Interviewer: The target is large ribosomal subunit protein eL20: MPTKAKGEQLREFVVIGRKLPSDKDPNPPMYKMQIFATNHVIAKSRFWYFTSMLRRVKKANGEIVSCEEVFERRPGSIKNYGIWLKYDSRTNHHNMYREYRDNTVAGAVTQCYRDMGARHRAQADRIHVIFVLLCV

The starting minibinder is: GPTREEGKRLLVKVLRKQIGGDVADDEEDEEEFEELKKNANSEIQDLFDAIDNMPEEQFQRMAQRLKRLN

Structure prediction before any mutation:
């Protein structure tokens, strides 16, 4: 699933979900994931794609507890962001990892798009950010 | 330094740590990791492909960062 549509800016979401409570497990653990997407619908979908593989919780037997947009709390701090992405060329799919230093996730993602355009002549609508890892 | 397979294991550990849940669920890492690899969905497979395709120098830097995050 693409994390950014043409002409739309990626937004940062924190999605929290869990397995549905039951009599045998009335207080299941909560799972939290930071996701970059253009809207809430895409953010929830990507949450389930990752969480279903990592913690064996599927959309069918789970619930979203919250899905809220996050704005950078400490924008003055320079951080190193690792960006995992897929680039669709005319002939192939390319899976890449790039690192950028920036004080916001949005800034790091913007650098990534500019860098991909410069190095690979990649159009923004062919670049799909899979995951952003905060590295120190 | 780590192999590409060890890097994938490190990434999965970091992702599991970040999403939370009970720590006791992680005790059988080797068998569970191999099952995850066998049944990886497209999102996880894209991450693994990125690890496989990464130049060696970049991979070693990323793997070192993953070690710090664990």
């Amino acid at each position: 699933m693409p994390t950014k549509a043409k002409g739309e800016q990626l937004r940062e979401f924190v999605v929290i979900g869990r397995k549905l409570p039951s009599d045998k497990d009335p207080n299941p653990p909560m799972y939290k994931m930071q996701i970059f997407a253009t809207n809430h619908v895409i953010a929830k979908s990507r949450f389930w794609y990752f969480t279903s593989m990592l913690r064996r919780v599927k959309k069918a037997n789970g619930e979203i507890v919250s899905c809220e947009e996050v704005f950078e709390r400490r924008p003055g701090s320079i951080k190193n962001y690792g960006i995992w992405l897929k680039y669709d060329s005319r002939t192939n799919h390319h899976n890449m990892y790039r690192e950028y230093r920036d004080n916001t996730v949005a800034g790091a993602v913007t650098q990534c798009y500019r860098d991909m355009g410069a190095r690979h002549r990649a159009q923004a609508d062919r670049i799909h950010v899979i995951f952003v890892l905060l590295c120190v | 330094g780590p192999t590409r397979e060890e890097g994938k294991r490190l990434l999965v550990k970091v992702l599991r740590k970040q999403i939370g849940g009970d720590v006791a669920d992680d005790e059988e890492d080797e068998e569970e990791f191999e099952e995850l690899k066998k049944n990886a969905n497209s999102e996880i497979q894209d991450l693994f492909d990125a690890i496989d395709n990464m130049p060696e120098e970049q991979f070693q830097r990323m793997a070192q960062r993953l070690k710090r995050l664990n």

Designer: Every structure and outcome here reflects a computed view of the interface, with nothing measured in a lab.

Interviewer: What does the binder mutation R65H do?

Designer: It is predicted to be tolerated, with no real change, so the parent sequence stays. In helix 4, histidine replaces arginine's salt bridge to target Glu99 with a hydrogen bond and still touches target Cys135.

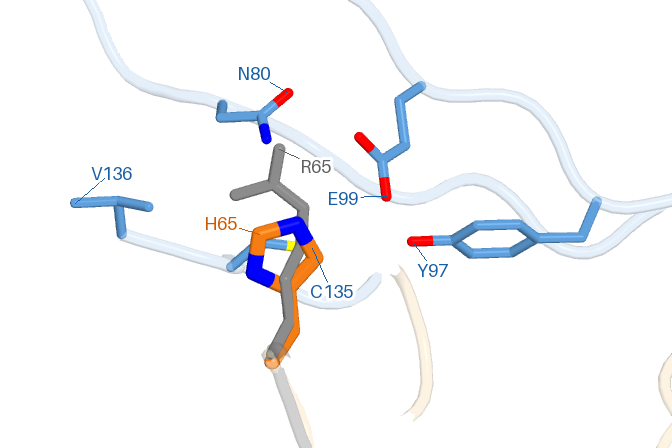
R65H near target Glu99 and Cys135, with the old side chain gray, the new one orange and target residues blue. These views use one predicted model apiece and draw its polar contacts as dashes; only those that persist from model to model count as bonds in the text.

Interviewer: And A50E, in helix 3?

Designer: That is a predicted loss. Alanine nestles against target Trp84, Asn95 and Met96, whereas the glutamate candidate cannot be placed reliably. A larger, charged side chain probably doesn't fit there.

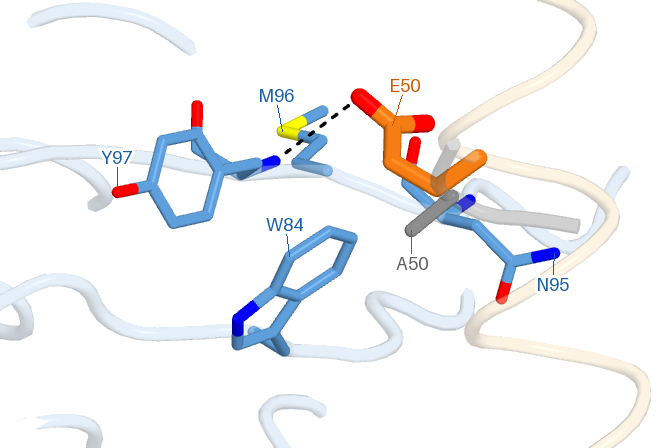
A50E with target Trp84, Asn95, Met96 and Tyr97.

Interviewer: How about E43L, in the same helix?

Designer: It comes out ahead in the prediction and becomes the parent sequence. Leucine gives up a salt bridge to target Arg46 but still lies against target Tyr49 and Phe50, whose rings may prefer an uncharged neighbour. Binder Leu15 also reaches target Phe50, and binder Gln18 engages target Met33 and Gln34.

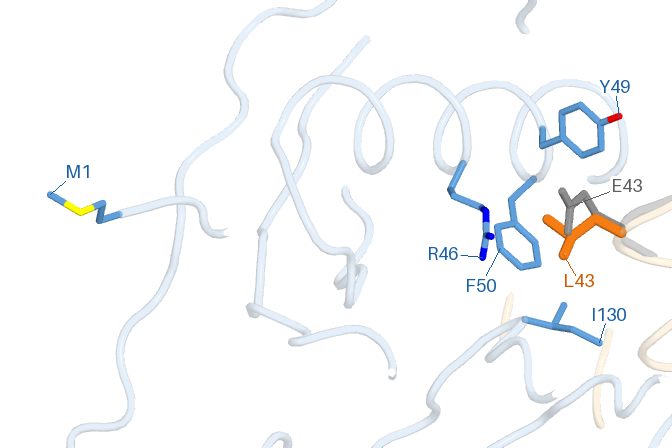
E43L beside target Arg46, Tyr49 and Phe50.

Interviewer: What happens with L47F/M54S?

Designer: The modelled interaction gets weaker. In helix 3, phenylalanine keeps leucine's contacts with target Phe50, Trp84 and Phe131. In the following loop, serine trades methionine's packing against target Tyr97 for a hydrogen bond to its backbone. Either the added bulk or the lost packing could be responsible.

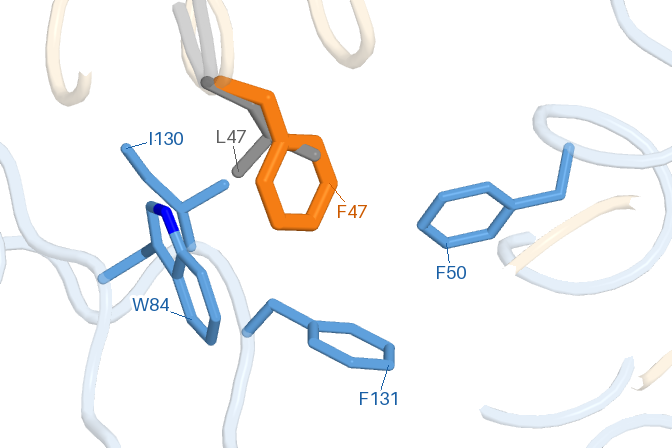
L47F among target Phe50, Trp84, Ile130 and Phe131.

Interviewer: And L47M alone?

Designer: The predicted loss is large. Methionine keeps target Trp84 but leaves Phe50 and Phe131 for Asn95 and Ile130. The binder shifts, and its Leu15 and Arg16 lose their packing against target Leu54. Leucine's branched shape seems to matter beyond its hydrophobicity.

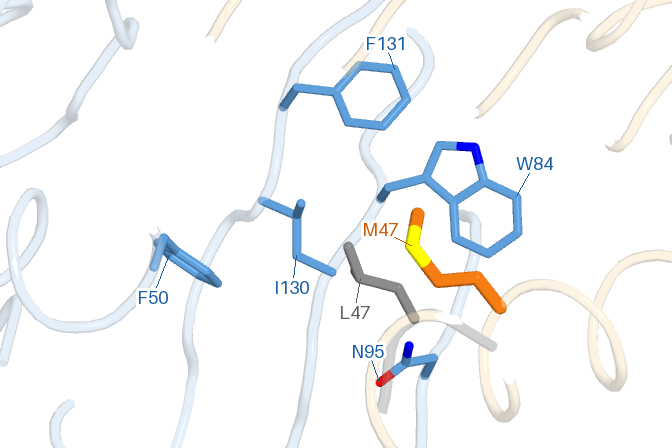
L47M with target Phe50, Trp84, Asn95, Ile130 and Phe131.

Interviewer: What about L66Q, in helix 4?

Designer: This candidate is less likely to bind, by the model. Leucine only grazes target Leu133, and glutamine grazes both Leu133 and Trp84, which explains little. The effect may be indirect, since binder Leu15 loses target Phe50 and binder Gln18 loses target Met33 and Gln34.

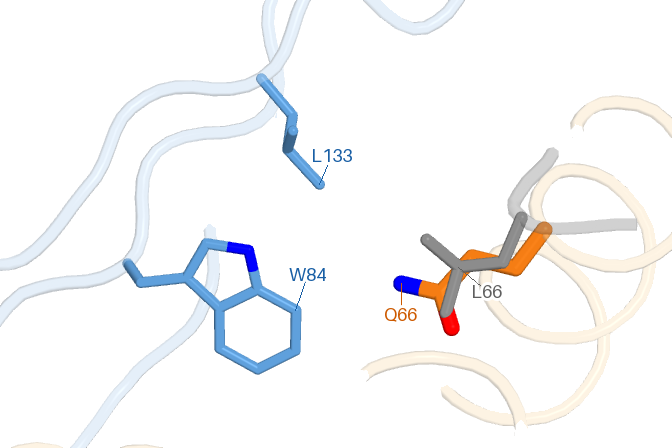
L66Q near target Trp84 and Leu133.

Interviewer: How does A24G fare?

Designer: It comes out level in the prediction and isn't kept. Neither alanine nor glycine makes lasting contact with the target from this loop position.

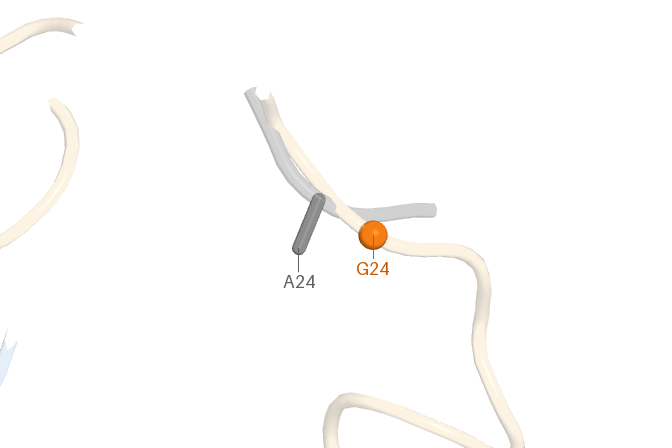
A24G, with no target residue near enough to draw.

Interviewer: What does L47N do?

Designer: It is predicted to be damaging. Asparagine touches target Trp84 and Asn95 but loses Phe50 and Phe131, and the binder settles differently. A polar amide is probably a poor partner for those aromatic rings.

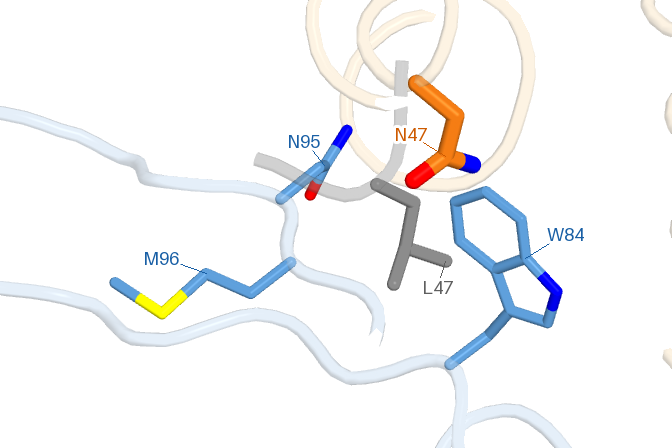
L47N near target Trp84, Asn95 and Met96, with the old binder overlaid on the new pose.

Interviewer: And next door, D46A?

Designer: That brings a predicted gain and joins E43L in the parent sequence. Aspartate forms a salt bridge with target Lys86 and rests against Asn95 and Ile130, while alanine only brushes the latter pair. Contacts alone don't explain the gain. Alanine may stabilize helix 3 or avoid the cost of partly burying a charge.

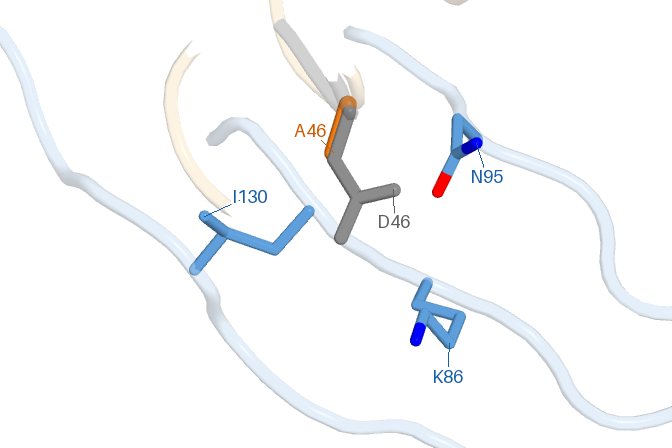
D46A with target Lys86, Asn95 and Ile130.

Interviewer: What about L36F, in helix 2?

Designer: The modelled interaction gets much weaker. Leucine sits against target Met53 and Leu54, but phenylalanine finds no stable contact, perhaps because its ring is too bulky. Binder Arg16 also loses its hydrogen bond to the backbone of target Leu54.

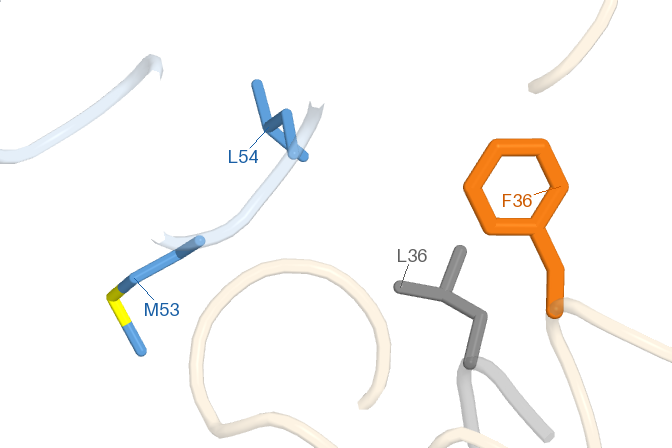
L36F beside target Met53 and Leu54.

Interviewer: How does L43Y compare?

Designer: The prediction is essentially unchanged, so leucine stays. Tyrosine keeps target Tyr49 and Phe50, reaches Ile130 and hydrogen-bonds to Arg46. Meanwhile binder Gln18 loses target Met33 and Gln34, which may offset those additions.

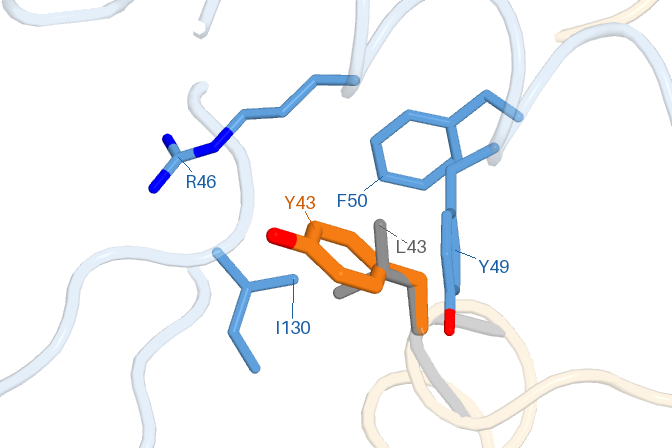
L43Y among target Arg46, Tyr49, Phe50 and Ile130.

Interviewer: And I44M/R65Y?

Designer: The pair comes out behind in the prediction. In helix 3, methionine meets target Phe50 and Met53 as isoleucine does. Tyrosine leans on target Cys135 but lacks arginine's salt bridge to target Glu99. Losing that polar link, which histidine kept as a hydrogen bond, may matter, though neither mutation is isolated.

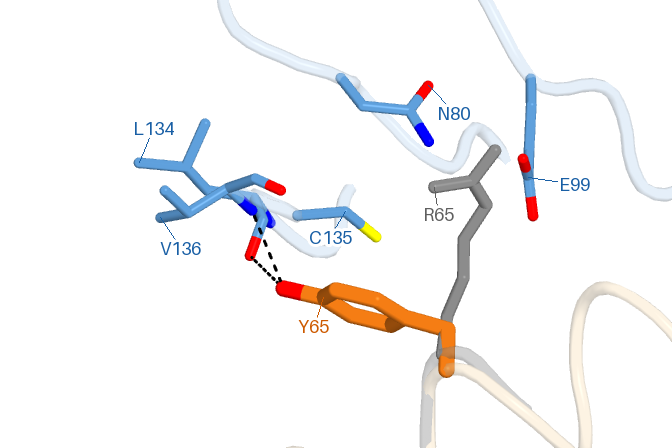
R65Y near target Asn80, Glu99 and Cys135.

Interviewer: What happens with L15R, in helix 1?

Designer: By the model, it is far less likely to bind. Leucine spans target Leu54 and Phe131, while arginine retains only Phe131. The binder moves, and its Arg16 loses hydrogen bonds to target Leu54 and Arg55. This hydrophobic patch appears to accommodate a charge poorly.

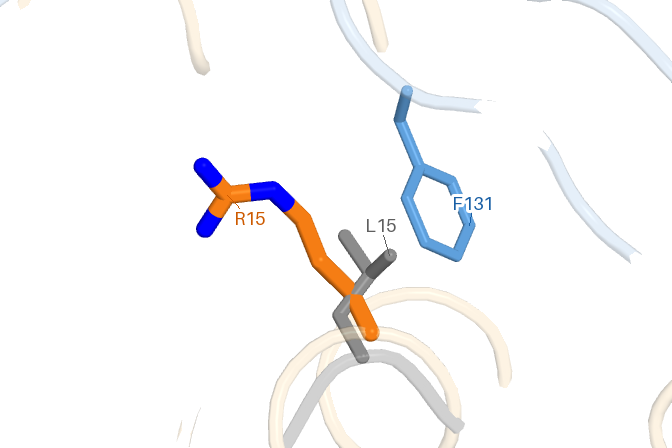
L15R beside target Phe131, with the old binder overlaid on the new pose.

Interviewer: What about Q18D/L66Q?

Designer: Together they give a large predicted loss. Binder Gln18, in helix 1, lies against target Met33 and hydrogen-bonds to the Gln34 backbone, while the shorter aspartate merely skims target Lys32 and Phe131. Binder position 66 stays peripheral. L66Q already hurt an earlier parent sequence, so Q18D can't take all the blame.

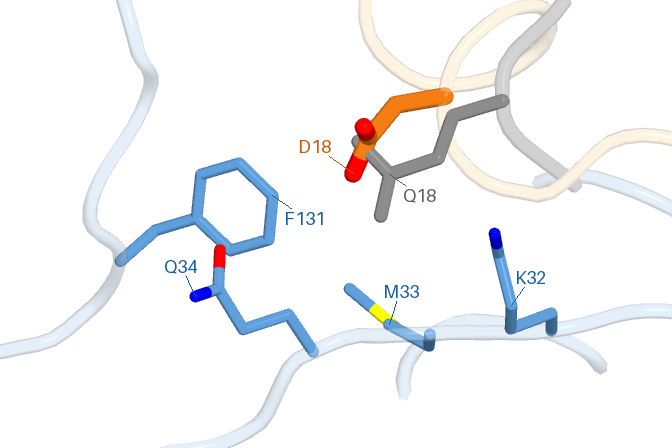
Q18D with target Lys32, Met33, Gln34 and Phe131.

Interviewer: And G21L, in the loop after helix 1?

Designer: It falls far behind in the prediction. Leucine makes fuller contact with target Tyr31 than glycine does, but the binder repositions, losing its Leu15 contact with target Leu54 and its Arg16 hydrogen bonds. The loop may need glycine's small size or flexibility.

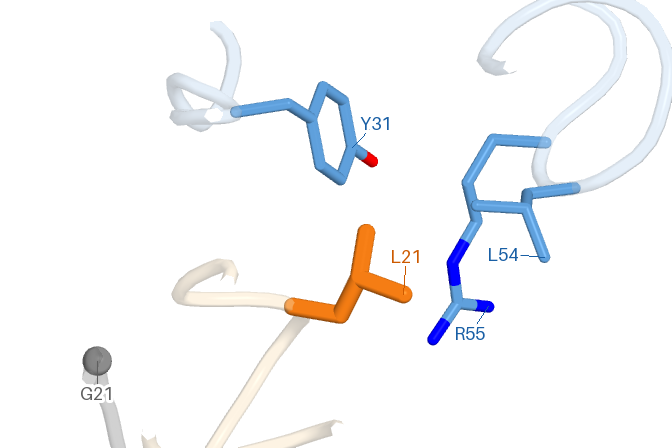
G21L near target Tyr31, Leu54 and Arg55, with the old binder overlaid on the new pose.

Interviewer: How does L47P fare?

Designer: It is predicted to be severely damaging. Leucine rests against target Phe50 and Trp84, whereas no reliable arrangement emerges with proline. Lacking a backbone amide hydrogen, proline probably disrupts helix 3.

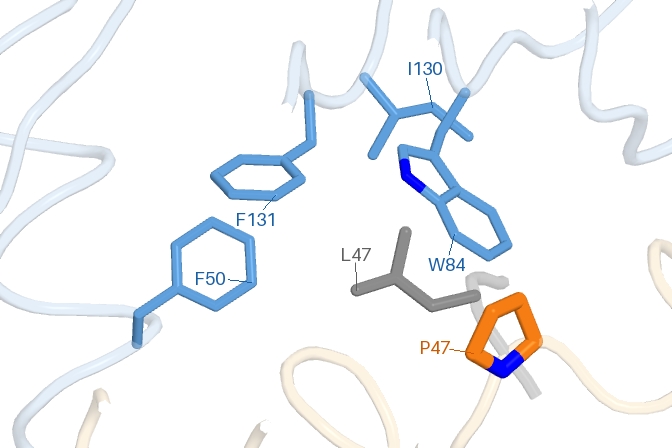
L47P overlaid on the earlier design's pose, with target Phe50, Trp84, Ile130 and Phe131.

Interviewer: What does I19L/L36I do?

Designer: The modelled interaction gets stronger, and both mutations enter the parent sequence. In helix 1, Leu19 keeps target Tyr31, Met33, Leu54 and Arg55 and the backbone hydrogen bond with Lys32, losing only Thr51. Binder Ile36 retains target Met53 and Leu54. Such similar contacts don't explain the gain, which could reflect a subtly better fit at either position.

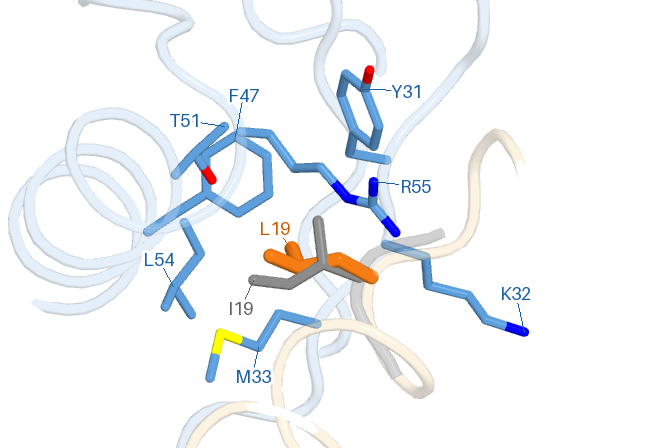
I19L among target Tyr31, Lys32, Met33, Thr51, Leu54 and Arg55.

Interviewer: And E32L/I44M?

Designer: There is neither a predicted gain nor a loss, so the parent sequence stands. In helix 2, leucine exchanges a salt bridge to target Arg56 for contact with Leu54, while binder Glu35 takes over the bridge, possibly compensating. Binder Met44 keeps target Phe50 and Met53, and its backbone hydrogen-bonds to target Tyr49, but binder Asn41 loses target Tyr49 and Met53.

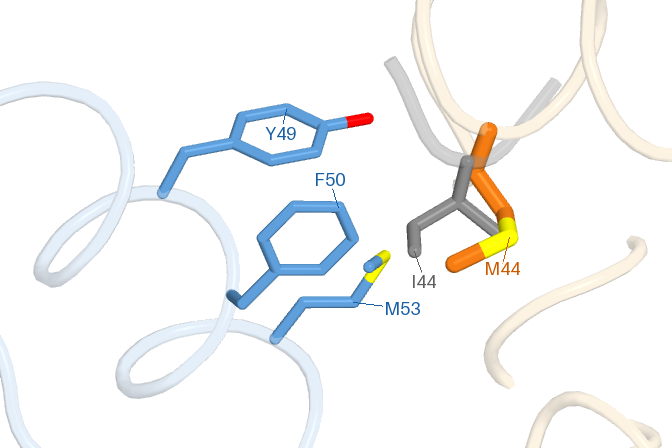
I44M beside target Tyr49, Phe50 and Met53.

Interviewer: Which candidate is best overall?

Designer: The one carrying I19L/L36I/E43L/D46A, which comes out far ahead of the start and has a confidently predicted interface: GPTREEGKRLLVKVLRKQLGGDVADDEEDEEEFEEIKKNANSLIQALFDAIDNMPEEQFQRMAQRLKRLN

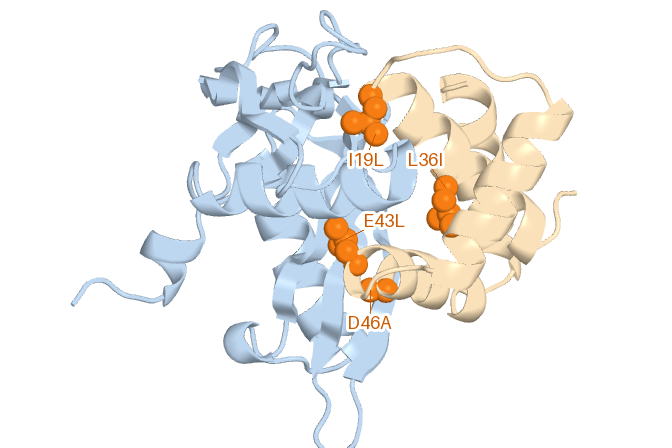
The final complex, with the target pale blue, the binder pale orange and side chains that differ from the start as orange spheres.

Interviewer: What does this target want from a binder?

Designer: The predictions favor branched aliphatic side chains at the centre. Binder Leu47 meets target Phe50, Trp84 and Phe131, and binder Leu15 and Leu19 cover target Met33 and Leu54. Binder Ile36, Leu43 and Ile44 line the target helix bearing Tyr49, Phe50 and Met53, with tyrosine also tolerated at binder position 43.

Around that core, they favor alanine at binder positions 46 and 50, glycine at 21 and leucine at 66. Binder Arg16 and Gln18 supply hydrogen bonds to the target backbone, and position 65 accepts arginine or histidine. The salt bridges from binder positions 43 and 46 appear dispensable.

They disfavor charge at binder positions 15 and 50, extra bulk at 21 and 36, and the replacements tried for Leu47, even one as conservative as methionine.